Client: The target is a eukaryotic glutaredoxin domain-containing protein: MAAKYQTQVKELVSANPVMVFSKSWCPYCRQAKQTLDNENVEHTDLELDQIDVGDAIQSAIYELTSQRTVPAIFIGGNFVGGNSDLQALKRNGQLKALLQQAFP

The starting nanobody, numbered sequentially along its chain, is: QLQLVESGGGLVQAGGSMRLSCAASGSSNFYRSGWHRQAPGKQRELVAAIGKYSINYDDSVKGRFTISRDNTKNTVYLQMNSLKVEDTAVYYCARQENFAEGELYWGQGTQVTVSS

Here is the predicted structure of the unmutated complex.
């Protein structure tokens, strides 16, 4: 995979406290966004199905994280994982603290 | 300097189980660790990866392999069950210390041979 798209992913993650790589019709992506909305935090979403380089960006995310699927969720530069991982953070009480660290 | 040492490989019959270990020393920095494998004449491929909050598996090993981490021992494990002849490969441990500056560090590899 071209280093250009890995750099682009890193820049998006660095610039956005909550960064969600998503596809517009994905039910797990909608659930993740709803969970973040309920925490009253801003999140930045990039809809990979709506941009020409979306497949290349998803491949770069795989190279950087080992995850092939969406949503791919970063909070404060930490790769959280997908929707199931986000829900697990909410259930175990870690999500609020991680979000607070992302918005100093 | 970060060093990775794999152990636990060897010969096993198909259907059997084996546990690989990857002990890290020289650094406690952790972004993600993984196991990769390379069969003769094939490219190295990701088998499983573990990050701070998530675990990922290649489709060929889901349900049979389990990656885990013991932070107190700075060690990552791969439990391999229901082994198949096609799992035969050299297994390499890899670690990335940081997302933004993330070069992968590699161990020397351990041979896993699955006989029918």
């Amino acid at each position: 995979m071209a280093a250009k798209y890995q750099t682009q992913v890193k820049e998006l993650v660095s610039a956005n406290p909550v960064m969600v790589f998503s596809k517009s019709w994905c039910p797990y992506c909608r659930q993740a966004k709803q969970t973040l909305d309920n925490e009253n935090v801003e999140h930045t979403d990039l809809e990979l199905d709506q941009i020409d380089v979306g497949d290349a960006i998803q491949s770069a995310i795989y190279e950087l994280t080992s995850q092939r699927t969406v949503p791919a969720i970063f909070i404060g530069g930490n790769f959280v994982g997908g929707n199931s991982d986000l829900q697990a953070l909410k259930r175990n009480g870690q999500l609020k603290a991680l979000l607070q660290q992302a918005f100093p | 300097q970060l060093q990775l040492v794999e152990s636990g490989g060897g010969l096993v019959q198909a259907g059997g189980s084996m546990r690989l270990s990857c002990a890290a020393s020289g650094s406690s920095n952790f972004y993600r660790s993984g196991w990769h494998r390379q069969a003769p004449g094939k490219q190295r491929e990701l088998v499983a990866a573990i990050g701070k909050y998530s675990i990922n598996y290649d489709d060929s090993v889901k349900g049979r392999f389990t990656i885990s981490r013991d932070n107190t021992k700075n060690t990552v494990y791969l439990q391999m069950n229901s082994l198949k002849v096609e799992d035969t490969a050299v297994y390499y441990c890899a670690r990335q210390e940081n997302f933004a500056e993330g070069e992968l560090y590699w161990g020397q590899g351990t041979q896993v041979t699955v006989s029918s």

Consultant: All structures here are models, and every effect on binding is a computed estimate that has not been tested experimentally.

Client: What does Y53W do in the nanobody's CDR2?

Consultant: Predicted binding is greatly reduced. Y53 rests against target residues N78, V80, L89 and L98, a mostly hydrophobic patch suited to an aromatic ring. With tryptophan, the complex has no reliable model, so the new contacts are unknown. The double ring may be too large for this site.

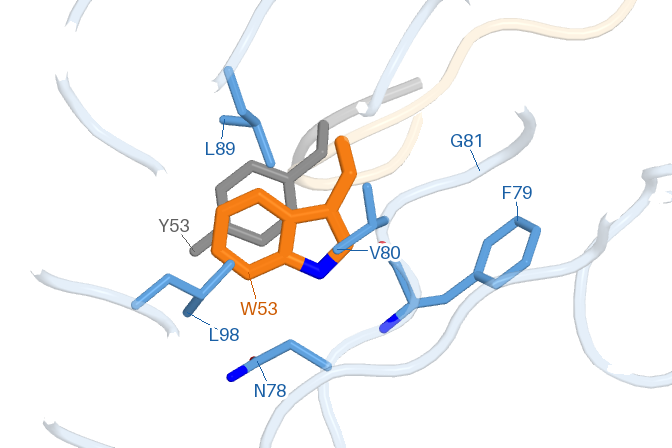
Y53W is laid onto the earlier design's pose near target N78, V80, L89 and L98, with the old side chain gray, the new one orange and target residues blue. In every panel, a dashed line is a polar contact in that particular model; a bond that most other predictions lack is treated as absent in the text.

Client: And S54L, next door?

Consultant: This variant is strongly disfavored by the calculation. The small CDR2 serine only grazes target F79, V80, G81 and D85, and the leucine variant cannot be placed with confidence. A plausible reading is that there is little room for a bigger side chain.

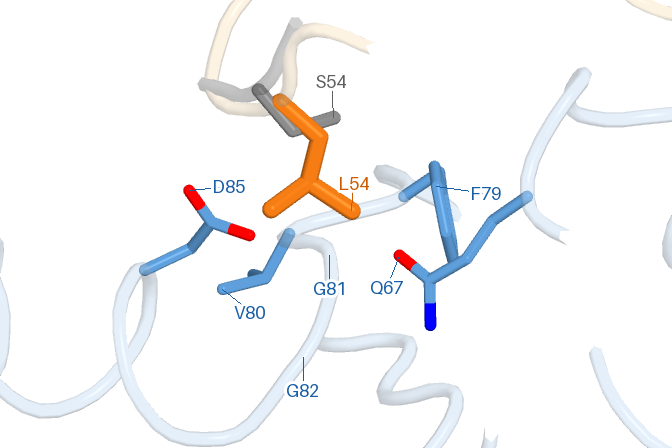
S54L is superimposed on the earlier design's pose beside target F79, V80, G81 and D85.

Client: How does Y31F in CDR1 fare?

Consultant: It is a better predicted binder and becomes the reference. Y31 makes only glancing contact with target L64, F74, G77 and F79, whereas F31 settles against F79. The mutation removes just the hydroxyl, which in this setting may let the two aromatic rings meet more closely.

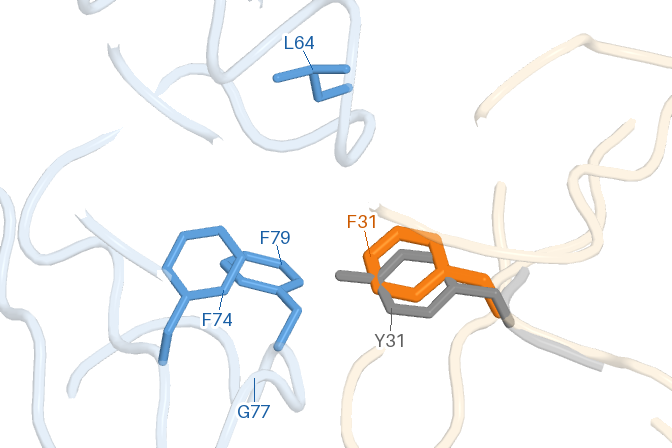
Y31F is shown with target L64, F74, G77 and F79.

Client: What about adding A100F in CDR3?

Consultant: Computed binding goes up, so the reference now carries Y31F/A100F. Alanine offers only a backbone hydrogen bond to target K10. Phenylalanine keeps that bond and lays its ring against K10, V13 and S14 on a target helix and G77 in a target loop. The gain probably comes from covering surface that a methyl group cannot reach.

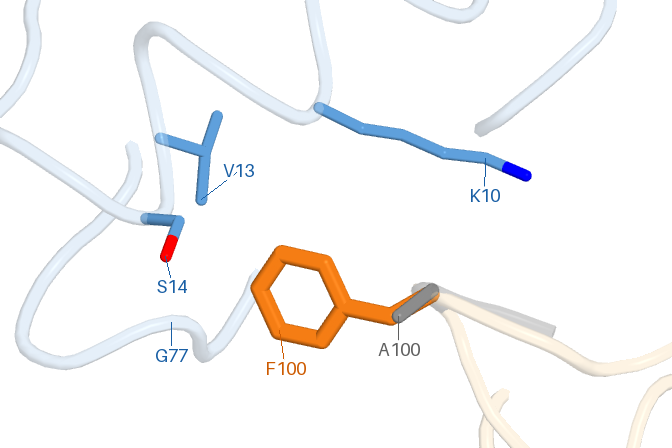
A100F appears beside target K10, V13, S14 and G77.

Client: What happens with S54N/F99W?

Consultant: The pair is expected to reduce affinity sharply. In the reference, S54 lies against target D85, and F99 in CDR3 nestles among target K10, V13, L64 and F74. The variant yields no dependable binding geometry. Both mutations add bulk, so crowding is possible, but their effects cannot be separated.

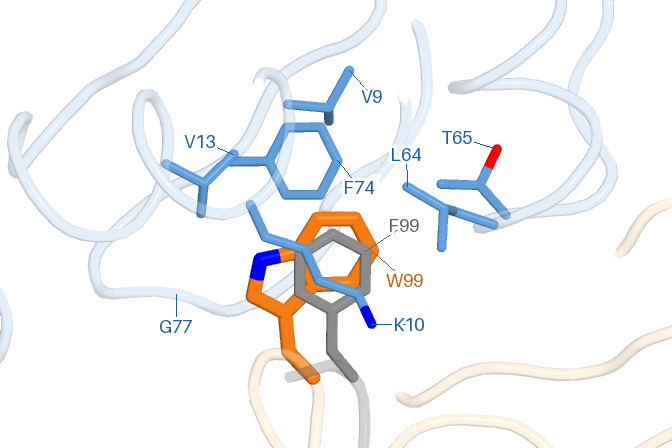
The F99W mutation is shown among target K10, V13, L64 and F74.

Client: How does Y53H compare with the reference?

Consultant: It is a much poorer predicted binder. Tyrosine's contacts with target N78, V80, L89 and L98 give way to an uncertain placement of the nanobody. Histidine is aromatic but smaller and more polar, and probably a poor partner for those valine and leucine side chains.

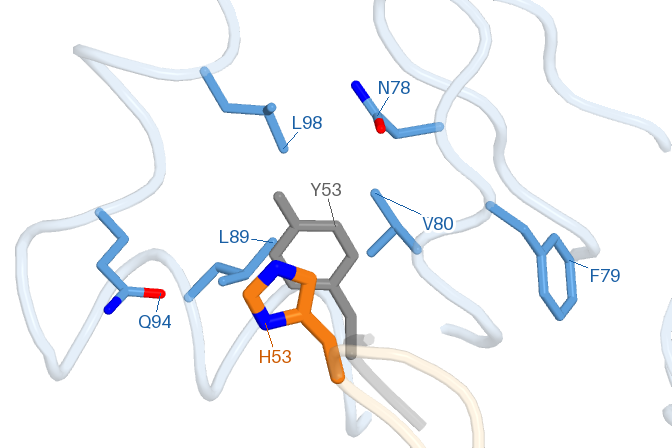
Y53H is laid onto the earlier design's pose near target N78, V80, L89 and L98.

Client: What about R32F in CDR1?

Consultant: Computed binding drops steeply. R32 hydrogen-bonds to the backbone of target E63 and L64 and to S66, while leaning on L64 and T65. No trustworthy pose emerges with phenylalanine. Its ring cannot donate the hydrogen bonds that arginine's guanidinium group does, which likely accounts for the loss.

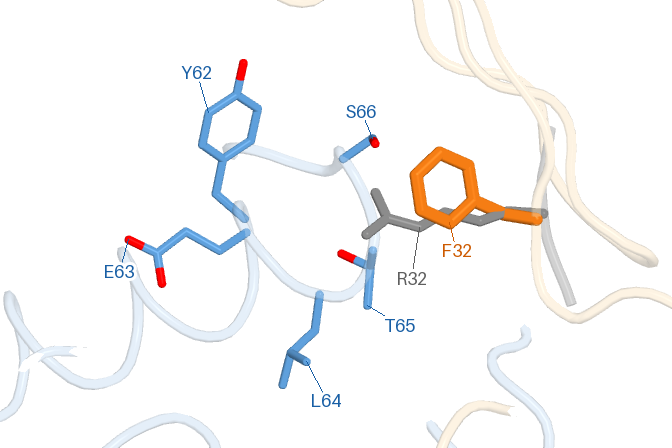
R32F is shown alongside target E63, L64, T65 and S66.

Client: And N29D/F31Y, both in CDR1?

Consultant: Predicted binding is improved, and this variant becomes the reference, retaining F100. Position 29 has no persistent target contact as either asparagine or aspartate. The restored Y31 keeps the ring contact with target F79 and adds a hydrogen bond to the backbone of target L64, while the nanobody's R32 loses its contact with target T65.

The new bond may help, but tyrosine lacks it in the starting design, where phenylalanine is preferred. Its value therefore seems to depend on the surrounding sequence. D29 could act through charge or loop shape, and neither mutation can be credited alone.

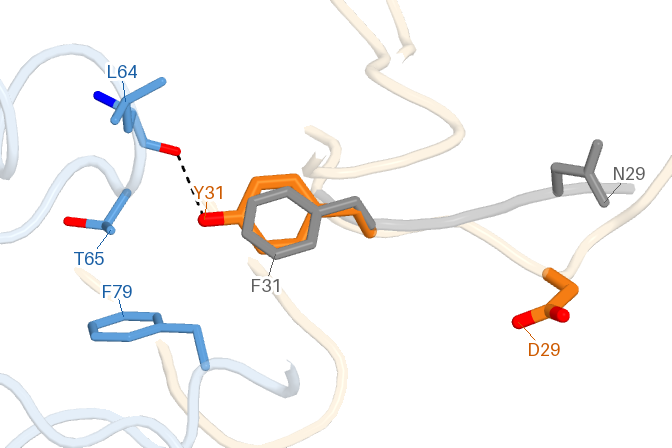
N29D/F31Y is shown with target L64, T65 and F79.

Client: What does F99Y do?

Consultant: The calculation strongly disfavors it. F99 sits among target V13, L64, F74 and K10, a largely nonpolar environment, and the tyrosine variant has no well-defined pose. The only addition is a hydroxyl, which may not fit or may be buried without a hydrogen-bond partner.

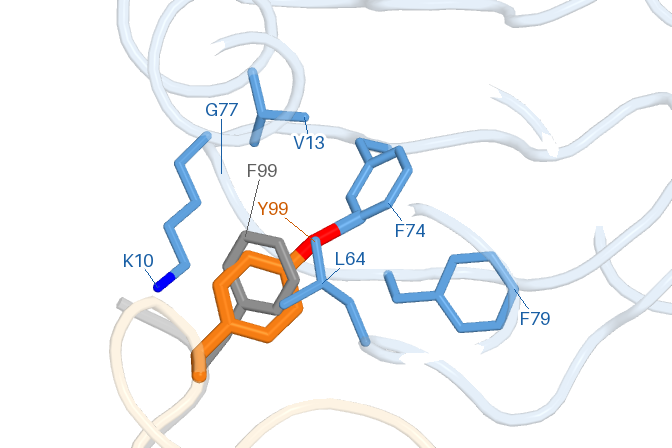
F99Y appears among target K10, V13, L64 and F74.

Client: How about R32N/Y53W?

Consultant: Predicted binding falls far below that of the reference. R32 normally bonds to target E63, L64 and S66, and Y53 covers the patch around target V80, but this variant's model is too uncertain to assign contacts. Asparagine may be too short to replace arginine. However, Y53W alone is already heavily disfavored in the starting design, so the cost of R32N is unknown.

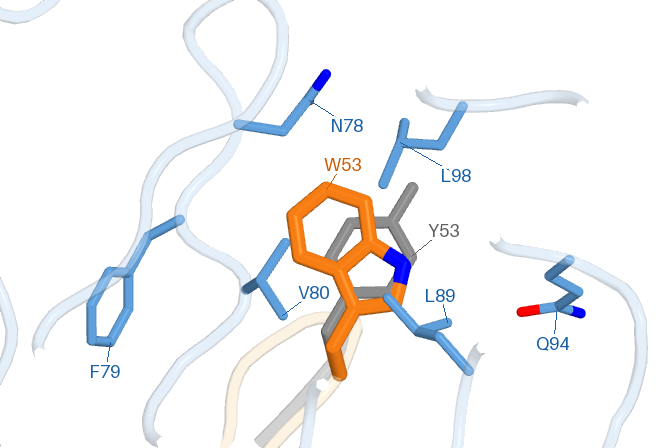
The Y53W mutation is superimposed on the earlier design's pose by target N78, V80, L89 and L98.

Client: What is the result for N56H in CDR2?

Consultant: It is a poorer predicted binder. Asparagine and histidine both lie against S66 and Q67 in a target loop, so the contacts do not explain the difference. The reference keeps N56.

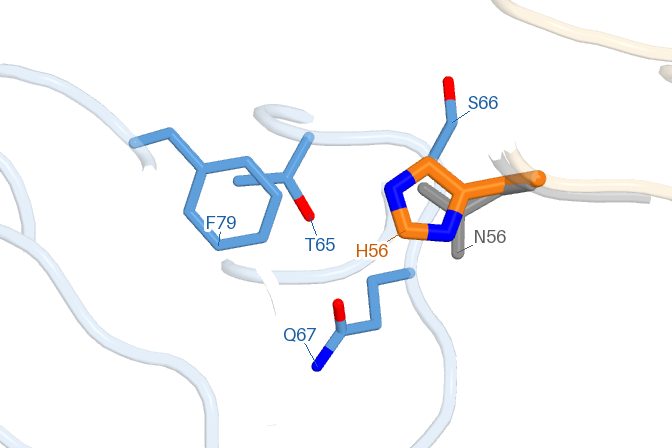
N56H is shown near target T65, S66, Q67 and F79.

Client: And Y53V/F100L?

Consultant: A large loss of affinity is expected. The variant removes the ring that meets target N78, V80, L89 and L98 and the ring that meets target K10, V13, S14 and G77, and no credible pose remains. Valine and leucine are hydrophobic but smaller, so they may cover these surfaces poorly. Either mutation, or both, could be responsible.

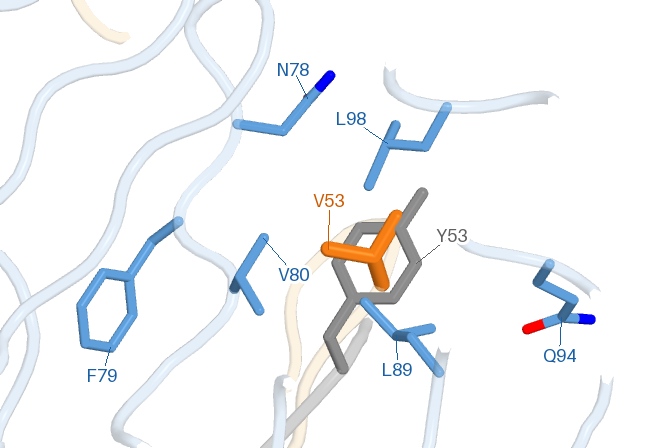
The Y53V mutation appears beside target N78, V80, L89 and L98.

Client: What comes of R32I/F99I?

Consultant: Computed binding goes down a long way. The reference has R32 bonding to target E63, L64 and S66, and F99 against target K10, V13, L64 and F74; the variant's arrangement is unresolved. Isoleucine supplies neither side-chain hydrogen bonds nor a flat ring, so both sites may suffer, though the pair does not reveal which matters more.

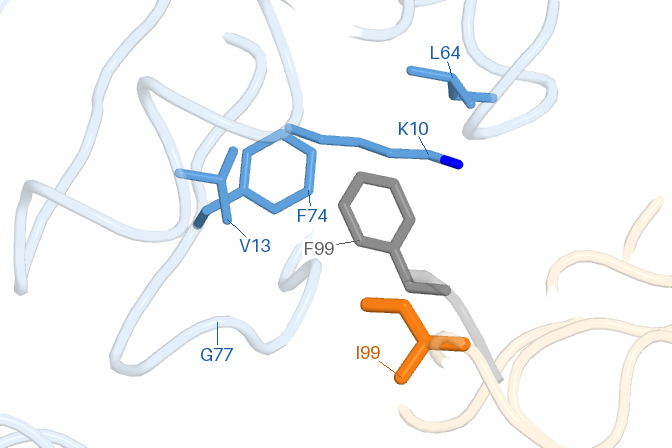
The F99I mutation is laid onto the earlier design's pose among target K10, V13, L64 and F74.

Client: How does L104V in CDR3 fare?

Consultant: Predicted binding is essentially unchanged, and the reference keeps L104. Neither leucine nor valine makes lasting contact with the target, which probably explains the tolerance. The nanobody's R32 regains its contact with target T65, with no evident benefit.

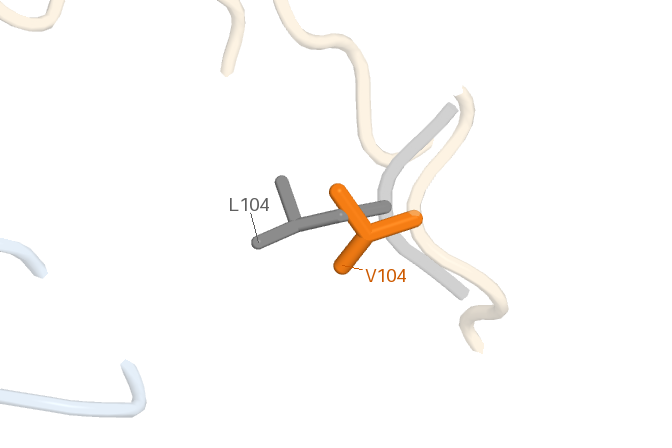
L104V is shown with no target residue close enough to be drawn.

Client: What about Y53L?

Consultant: This mutation is heavily disfavored by the calculation. Of tyrosine's target partners N78, V80, L89 and L98, leucine retains only V80, and the neighboring S54 loses touch with target D85. Hydrophobic character alone seems insufficient here. Taken with the tryptophan and histidine variants, this suggests that the patch suits tyrosine's particular size and shape.

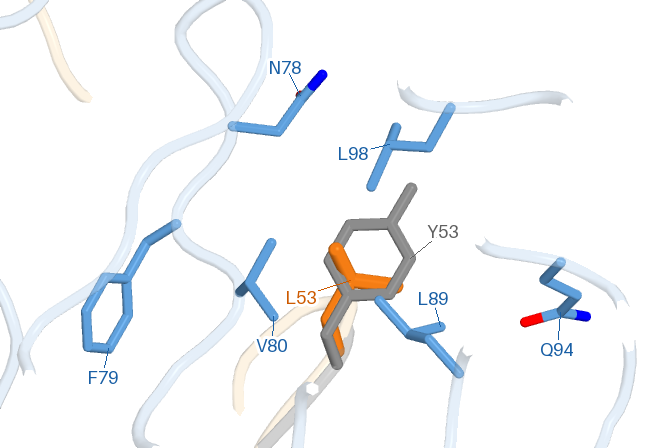
Y53L is shown with target N78, V80, L89 and L98.

Client: And R32M?

Consultant: It is expected to reduce affinity greatly. Methionine rests on target T65 but makes none of arginine's hydrogen bonds to target E63, L64 and S66. The contact between nanobody S54 and target D85 also disappears. A long, flexible side chain apparently cannot do this job without the hydrogen-bonding tip.

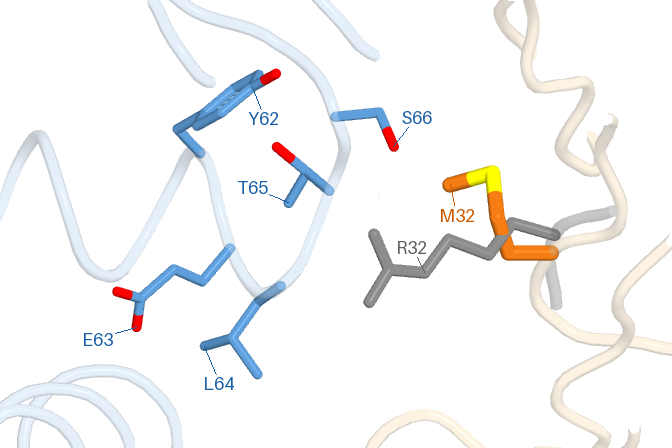
R32M appears alongside target E63, L64, T65 and S66.

Client: What does S54Y do?

Consultant: It gives a far poorer predicted binder. Serine's contact with target D85 is replaced by a tyrosine contact with target F79. The new aromatic pairing evidently does not compensate, and, as with leucine, the likely problem is bulk at a position suited to a small residue.

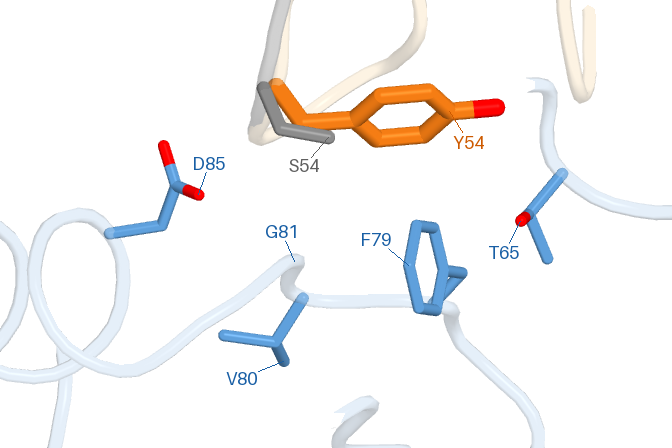
S54Y is shown near target F79, V80, G81 and D85.

Client: Which design comes out best overall?

Consultant: The calculation favors the one carrying N29D/A100F relative to the start, with position 31 back at tyrosine. Its predicted binding is much improved over the starting nanobody, and its interface is modeled with confidence.

Its sequence is: QLQLVESGGGLVQAGGSMRLSCAASGSSDFYRSGWHRQAPGKQRELVAAIGKYSINYDDSVKGRFTISRDNTKNTVYLQMNSLKVEDTAVYYCARQENFFEGELYWGQGTQVTVSS

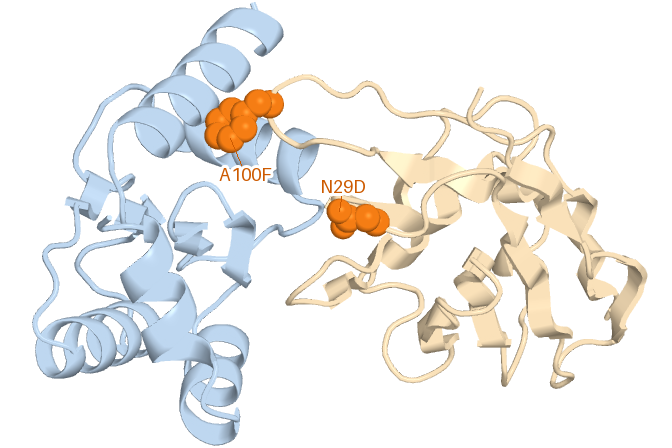
The whole final complex is shown with the target pale blue, the nanobody pale orange and the side chains changed by N29D/A100F as orange spheres.

Client: So what does this target want from a binder?

Consultant: The predictions favor well-fitted aromatic rings around a hydrogen-bonding arginine. On the nanobody, that means F99 against target V13, L64 and F74, F100 on the target helix bearing K10, V13 and S14, and Y53 over target N78, V80, L89 and L98. R32 supplies hydrogen bonds to target E63, L64 and S66. Position 31 favors a ring against target F79, and in the best design, which also has D29, it is a tyrosine that bonds to the backbone of target L64.

Around these, the models prefer a small serine at 54 beside target D85 and asparagine at 56 beside target S66 and Q67. Framework residue L46 also meets target Y62 and S66, although no variant tests its importance.

The predictions argue against enlarging S54, swapping R32 for a hydrophobic residue, adding a hydroxyl to F99, or making Y53 larger, more polar or aliphatic. They favor extra bulk at position 100, where a ring reaches more target surface while preserving the existing backbone hydrogen bond.